# Editing a nanobody against muconolactone delta-isomerase

The target is muconolactone delta-isomerase from Bacteroidota, possibly one domain of it: MKIKHLQFSILFVILLFSNTIFSQSNSNKMEQSGTPKAENRIQAILTLDMENIPSNFQEIIKHEQEVVAKWKAEGILESLFLRQTKNGAVLIFKGVDEEKVKELMVTLPLYKLKKSVEYFSLIKQF

The starting binder is a nanobody: QVQLQESGGGLVQAGGSLRLSCAASGNVSSINIIGWYRQAPGKEREFVAAIIGGVMKAYADSVKGRFTISRDNAKNTVYLQMNSLKPEDTAVYYCASNNGEYWGQGTQVTVSS

A model of the two together, with the target as the first chain:
């Protein structure tokens, strides 16, 4: 018959920990699994310097096509556009976060010719 | 499944010009890169120029400013305009698609001094 004392103590402790847990929970939500929401996209805008083409350009382009085909097959590259007004491409990634996209972009063979790359986190509306 | 045919080669004096053509036929919708390569006697085949997606152009340093690559999408034909030709440009010129998946037979270019 001491149930009321135990229940009061548990409730008081829960309220104190709730404020602490909420503060830590907000901080820890930033570290949750890196699986992005289905509508999230990462856009990479690549600008290339095509003025000084290396002698192995044929091998670079062959390898580039293999990497892009792999990303398509894995379902992480949704779209690739060639830019009409500048040398380069726009890549739209799905199912990977920005940190992962930066790692992937460095593995592109044409990244050796990078002049700049810009990353944008997007939410697809339709 | 893709056939490539070069034309426009020949003999020209140094300082002259030639225009090479690369006509593509067959499953041409699968081609997104067309390039020109050359092989001189006793040398390795080397890159000359490429056009990617019809818009992005690349040139070897040795031909930059003298050669121009262009594409006629309606005819599925890529051109290499070669100006200010030098004896060292003498080679068999090949067109290739998708970085060597398909090759033409080659056309001889000879530049006399």
């Amino acid at each position: 018959m001491k149930i009321k004392h135990l229940q009061f103590s548990i409730l008081f402790v829960i309220l104190l920990f709730s404020n602490t847990i909420f503060s830590q929970s907000n901080s820890n939500k930033m570290e949750q699994s890196g699986t992005p929401k289905a509508e999230n996209r990462i856009q990479a805008i690549l600008t290339l310097d095509m003025e000084n083409i290396p002698s192995n350009f044929q091998e670079i382009i062959k390898h580039e096509q293999e990497v892009v085909a792999k990303w398509k097959a894995e379902g992480i590259l949704e779209s690739l556009f060639l830019r009409q007004t500048k040398n380069g491409a726009v890549l739209i990634f799905k199912g990977v976060d920005e940190e992962k996209v930066k790692e992937l972009m460095v593995t592109l063979p044409l990244y050796k010719l990078k002049k700049s790359v810009e990353y944008f986190s997007l939410i697809k509306q339709f | 499944q893709v056939q490539l045919q070069e034309s426009g080669g020949g003999l020209v004096q140094a300082g002259g010009s030639l225009r090479l053509s690369c006509a593509a036929s067959g499953n041409v919708s699968s081609i997104n890169i067309i390039g020109w390569y050359r092989q001189a006697p006793g040398k390795e085949r080397e890159f000359v120029a490429a056009i990617i997606g019809g818009v992005m152009k690349a040139y070897a340093d040795s031909v930059k400013g003298r050669f121009t690559i262009s594409r006629d999408n309606a005819k599925n034909t890529v051109y290499l305009q070669m100006n200010s030709l030098k004896p060292e440009d003498t080679a068999v010129y090949y067109c290739a698609s998708n970085n060597g998946e398909y090759w033409g037979q080659g056309t001889q270019v000879t530049v006399s001094s």

Numbering runs sequentially along each chain, without an antibody scheme. The site includes the target's helical residues F57, Q58, I61, K62 and Q65, strand residues L48 and L82, and loop residues M50, E51, I53 and N87. All three CDRs and some framework residues make contact.

Every structure and outcome here is a computed prediction, not a laboratory measurement. Each trial edits the best design so far, the incumbent.

## Trial 1: M56->H

The binder's M56, in CDR2, packs against target L48, M50 and N87. Histidine gives a worse predicted binder than the incumbent. No reliable pose emerges; a polar ring may be a poor substitute for a flexible, oily chain here.

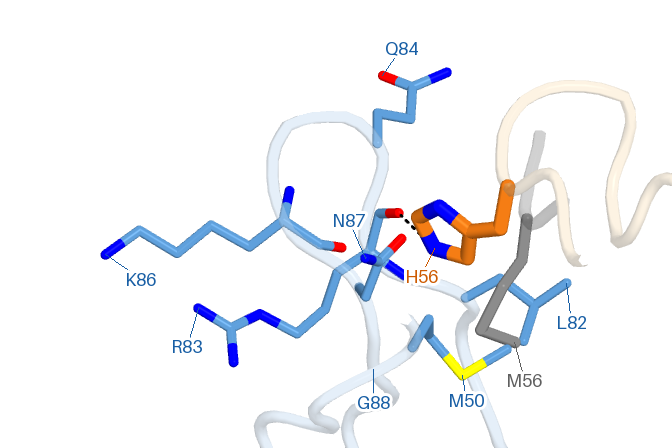
M56->H near target M50 and N87, with the old side chain gray, the new one orange and target residues blue. Dashes in these pictures mark polar contacts in a single prediction; some don't hold up in repeat predictions, and the text doesn't count them.

## Trial 2: N32->R and G53->L

The binder's N32, in CDR1, hydrogen-bonds to target Q65, while G53, in CDR2, grazes target L82. Predicted affinity is higher, and the variant becomes the incumbent.

R32 lies against target I61 and K62, and L53 against I61. The pose shifts: binder I33 trades target I61 for F57 and Q58, binder K57 gains a backbone hydrogen bond to target N87, and framework Y37 and F47 lose contacts. Covering I61 may help, but neither edit can be credited alone.

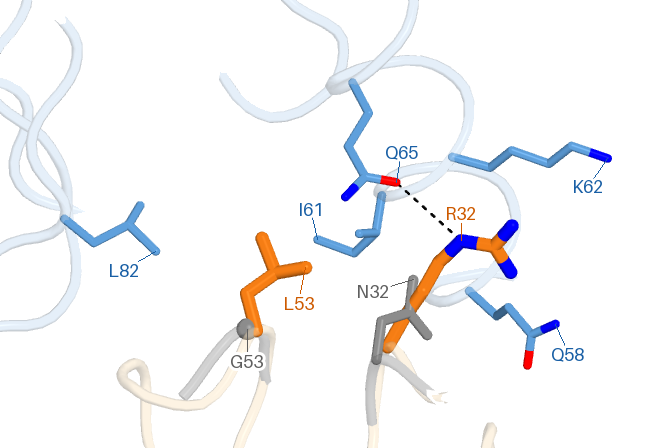
N32->R and G53->L near target I61, K62 and L82, with the old binder laid onto the new pose.

## Trial 3: V55->Y

The binder's V55, in CDR2, rests on target L82. Think of tyrosine as a large downgrade to predicted binding. The variant has no dependable pose, perhaps because the ring overfills a space suited to valine.

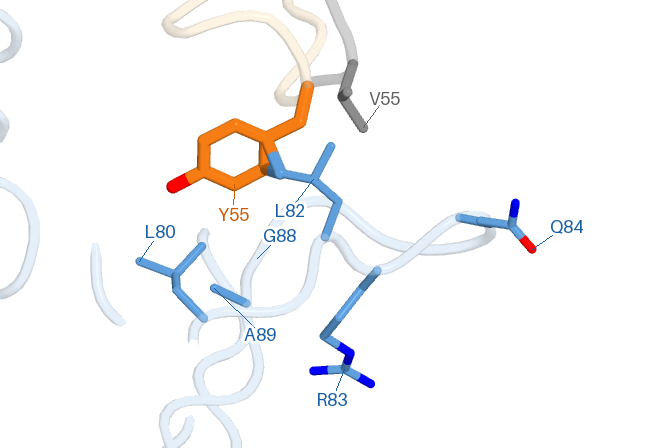
V55->Y near target L82 and Q84.

## Trial 4: R32->G

The binder's R32 lies along target I61 and K62. Given glycine, the binder is predicted to bind worse. Its placement becomes uncertain, plausibly because glycine leaves no side chain to cover the helix.

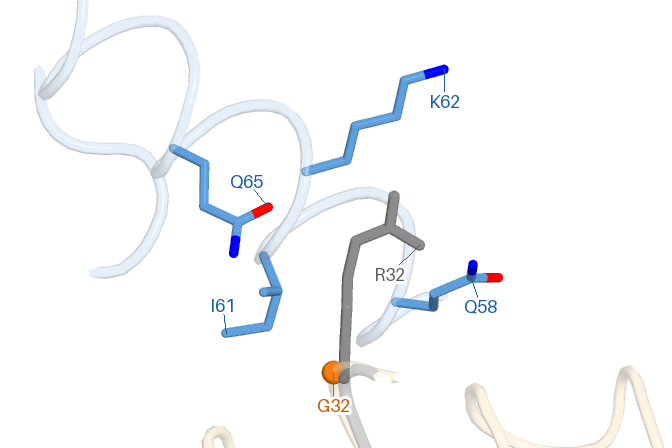
R32->G near target I61 and K62.

## Trial 5: A58->L and N98->K

The binder's A58, in CDR2, touches target I53, and N98, in CDR3, touches target Q58. This variant is predicted to be a far worse binder and finds no convincing pose. Crowding at 58 or the new charge at 98 could be responsible.

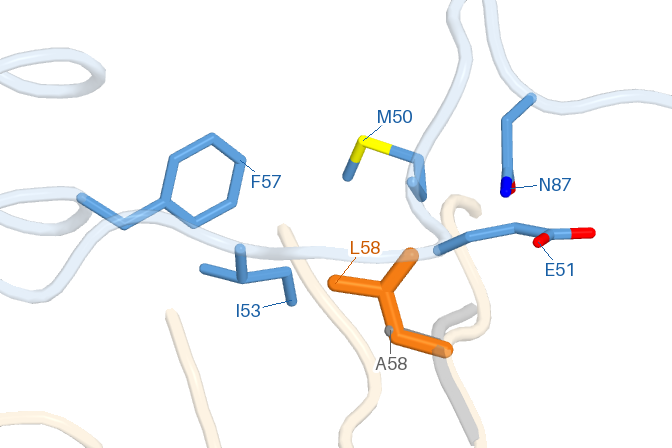
A58->L near target M50 and I53, with the variant laid onto the earlier design's pose.

## Trial 6: K57->R

The binder's K57, in CDR2, makes a backbone hydrogen bond to target N87. Predicted affinity is lower with arginine. The bond survives, but binder R32 loses contact with target K62. Why this conservative swap should hurt is unclear from the contacts.

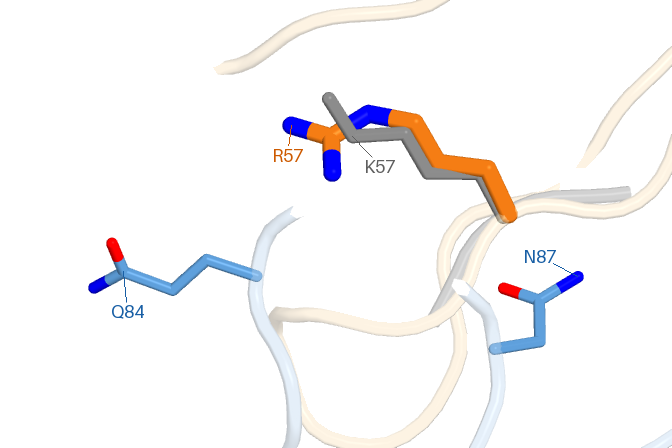
K57->R near target Q84 and N87.

## Trial 7: A58->S

The binder's A58 sits against target I53. Think of serine as a predicted upgrade, which joins the incumbent. S58 hydrogen-bonds to the backbone of target M50, so the likely benefit is a polar anchor that adds little bulk.

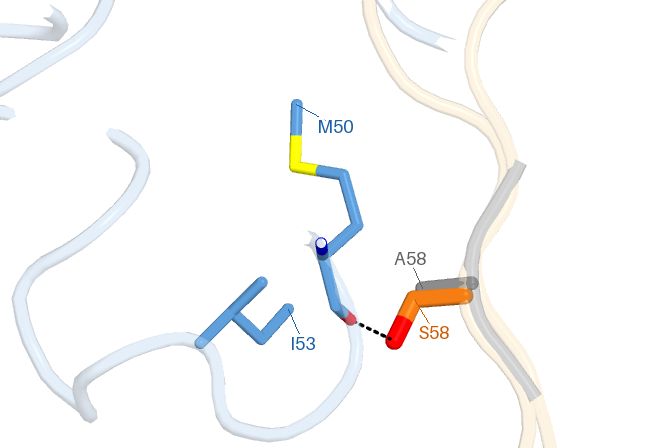
A58->S near target M50 and I53.

## Trial 8: I33->L and M56->Q

The binder's I33, in CDR1, contacts target F57 and Q58, while M56 contacts target M50 and N87. With both edits, the binder is expected to bind far worse. No trustworthy pose results. Leucine changes the branching and glutamine adds polarity, and either could disturb the packing.

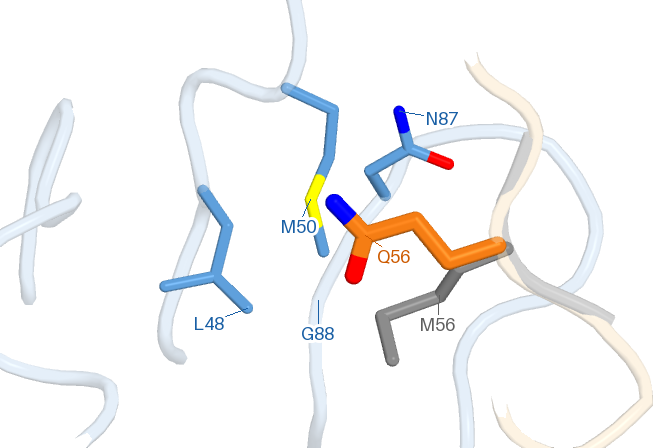
M56->Q near target M50 and N87, with the variant laid onto the earlier design's pose.

## Trial 9: R32->Y and E101->K

In the incumbent, R32 hydrogen-bonds to target Q58 and Q65 and lies against I61 and K62. The binder's E101, in CDR3, only brushes target Q58. The variant is a far worse predicted binder.

Y32 touches target Q58 and I61 without either hydrogen bond, and K101 stays peripheral. Binder I33 and N98 lose target Q58, and binder I52 trades I61 for M50. The missing bonds may matter, though the charge reversal could contribute too.

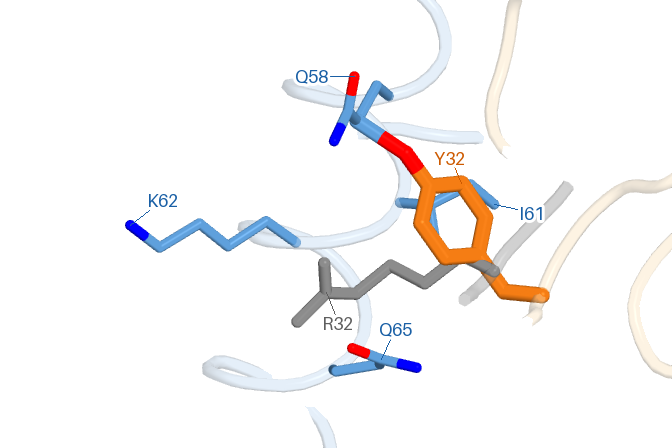
R32->Y near target Q58, I61 and Q65.

## Trial 10: R32->T and E101->Y

Again the binder's R32 spans target Q58 to Q65, and E101 skims Q58. Predicted affinity is lower.

T32 keeps only a hydrogen bond to target Q58, and Y101 makes no stable contact. Binder I52 trades target I61 for I53, V55 gains target Q84, and I33 loses target Q58. Threonine is probably too short to span the helix, although its effect is not isolated.

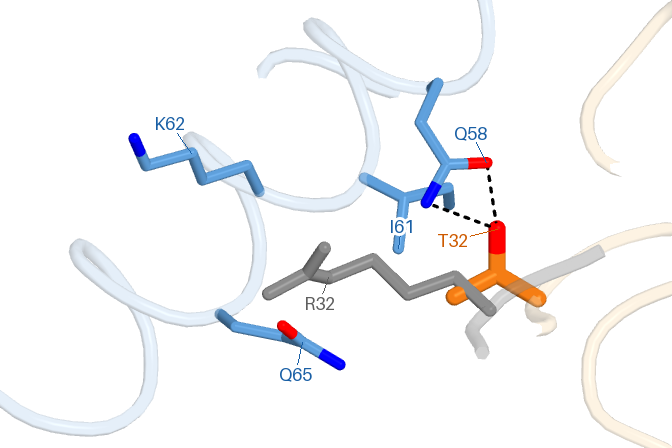
R32->T near target Q58, K62 and Q65.

## Trial 11: S58->K

The binder's S58 hydrogen-bonds to the backbone of target M50. Think of lysine as a major downgrade to predicted binding.

K58 bonds instead to the backbone of target E51 and touches I53, while binder I33 gains target I61. These contacts hardly explain so large a drop; a long, charged chain may simply fit badly where serine sits.

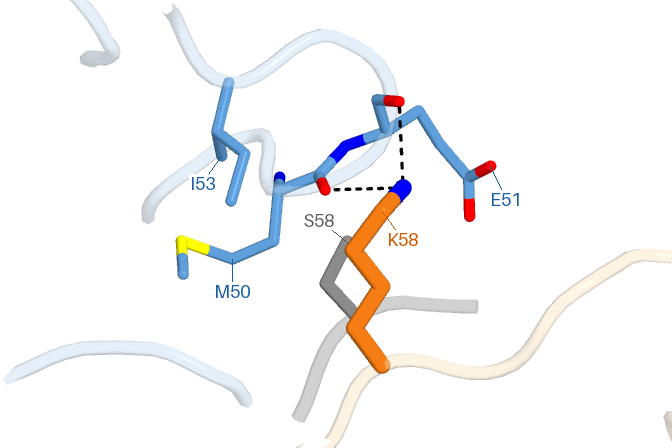
S58->K near target M50, E51 and I53.

## Trial 12: R32->W

The binder's R32 combines hydrogen bonds to target Q58 and Q65 with packing against I61 and K62. Given tryptophan, the binder is predicted to bind far worse. The pose is unresolved, suggesting that rigid bulk cannot replace a flexible chain with a polar tip.

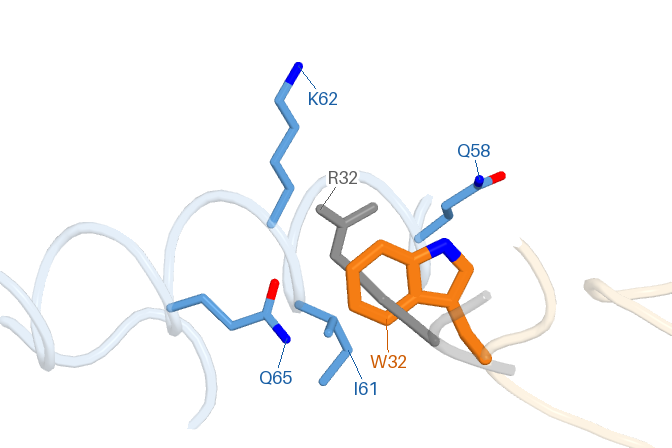
R32->W near target Q58, I61, K62 and Q65.

## Trial 13: N98->E

The binder's N98 rests against target Q58. Glutamate makes a worse predicted binder. E98 keeps that contact and adds a hydrogen bond to the same residue, so the contacts do not account for the result. Stripping water from a charged group may cost more than the bond returns.

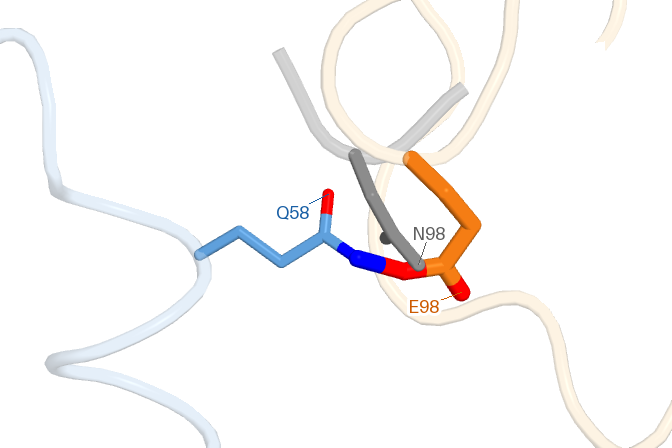
N98->E beside target Q58.

## Trial 14: N99->Q

The binder's N99, in CDR3, hydrogen-bonds to the backbone of target Q58. Predicted affinity is higher with glutamine, and the edit is carried forward.

Q99 bonds to the backbones of target P54, F57 and Q58 and nestles against S55 and F57. One extra methylene apparently lets the same amide reach more main-chain partners.

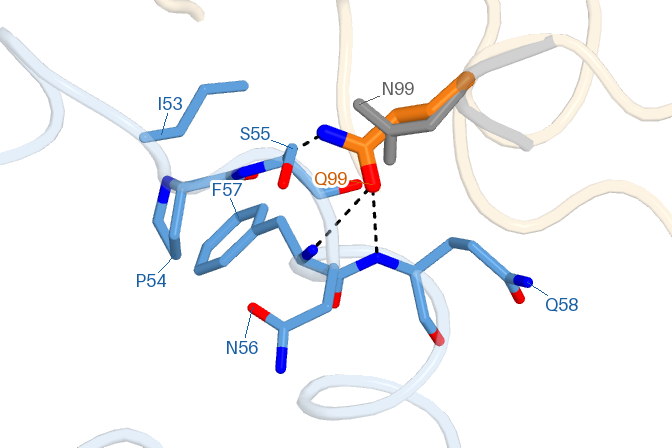
N99->Q near target P54, S55, F57 and Q58.

## Trial 15: Y59->L

The binder's Y59, in CDR2, is in marginal contact with target E51. Think of leucine as about neutral for predicted binding, so the incumbent stays. L59 is equally marginal, which suggests that this side chain contributes little.

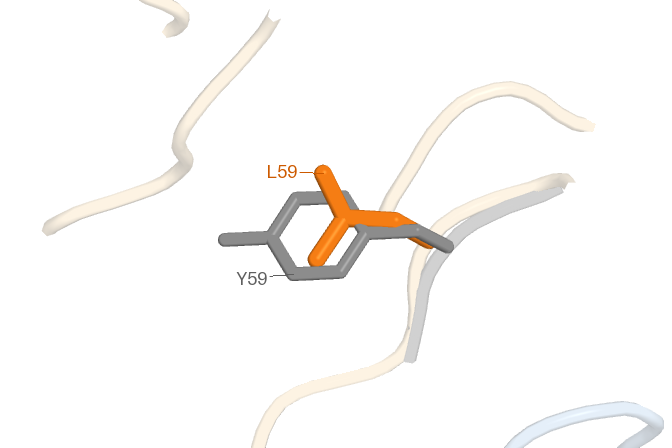
Y59->L, with no target residue close enough to draw.

## Trial 16: I52->T and S58->I

The binder's I52, in CDR2, packs against target F57 and I61. S58 bonds to target M50's backbone and touches M50 and I53. With both edits, the binder is expected to bind far worse.

No credible pose forms. Threonine reduces hydrophobic cover, while isoleucine replaces a hydroxyl with bulk, and either could cause the loss.

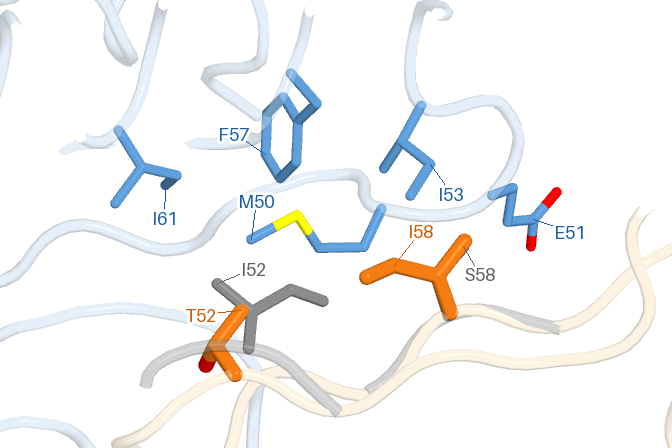
S58->I and I52->T near target M50, I53, F57 and I61, with the variant laid onto the earlier design's pose.

## The best design

The best design carries N32->R, G53->L, A58->S and N99->Q. It is predicted to bind far better than the start, with a confidently modelled interface.

Its sequence is: QVQLQESGGGLVQAGGSLRLSCAASGNVSSIRIIGWYRQAPGKEREFVAAIILGVMKSYADSVKGRFTISRDNAKNTVYLQMNSLKPEDTAVYYCASNQGEYWGQGTQVTVSS

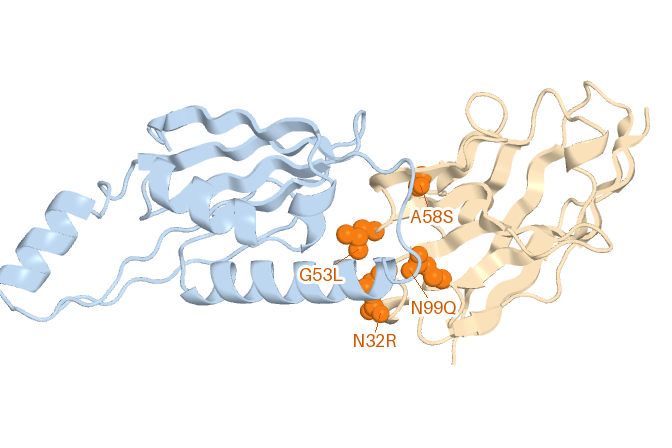
The final complex, with the target pale blue, the binder pale orange and side chains that differ from the start as orange spheres.

## What this target wants

The predictions favor moderately sized hydrophobic side chains in the center. Binder I33, I52 and L53 together cover target F57 and I61, while V55 meets target L82 and M56 meets target M50.

Around them, the predictions favor polar groups with suitable reach: a long arginine at binder position 32 along the target's helix, a small serine at 58 bonding to target M50's backbone, and glutamine at 99 reaching the backbones of target P54, F57 and Q58. Binder K57 adds a backbone bond to target N87, and framework K64 forms a salt bridge with target E51.

On the binder, they disfavor glycine or tryptophan at 32, tyrosine at 55, histidine at 56, arginine at 57, lysine at 58 and glutamate at 98. Paired edits also caution, less conclusively, against tyrosine or threonine at 32 and bulky hydrophobic residues at 58. An added hydrogen bond alone does not guarantee better predicted binding.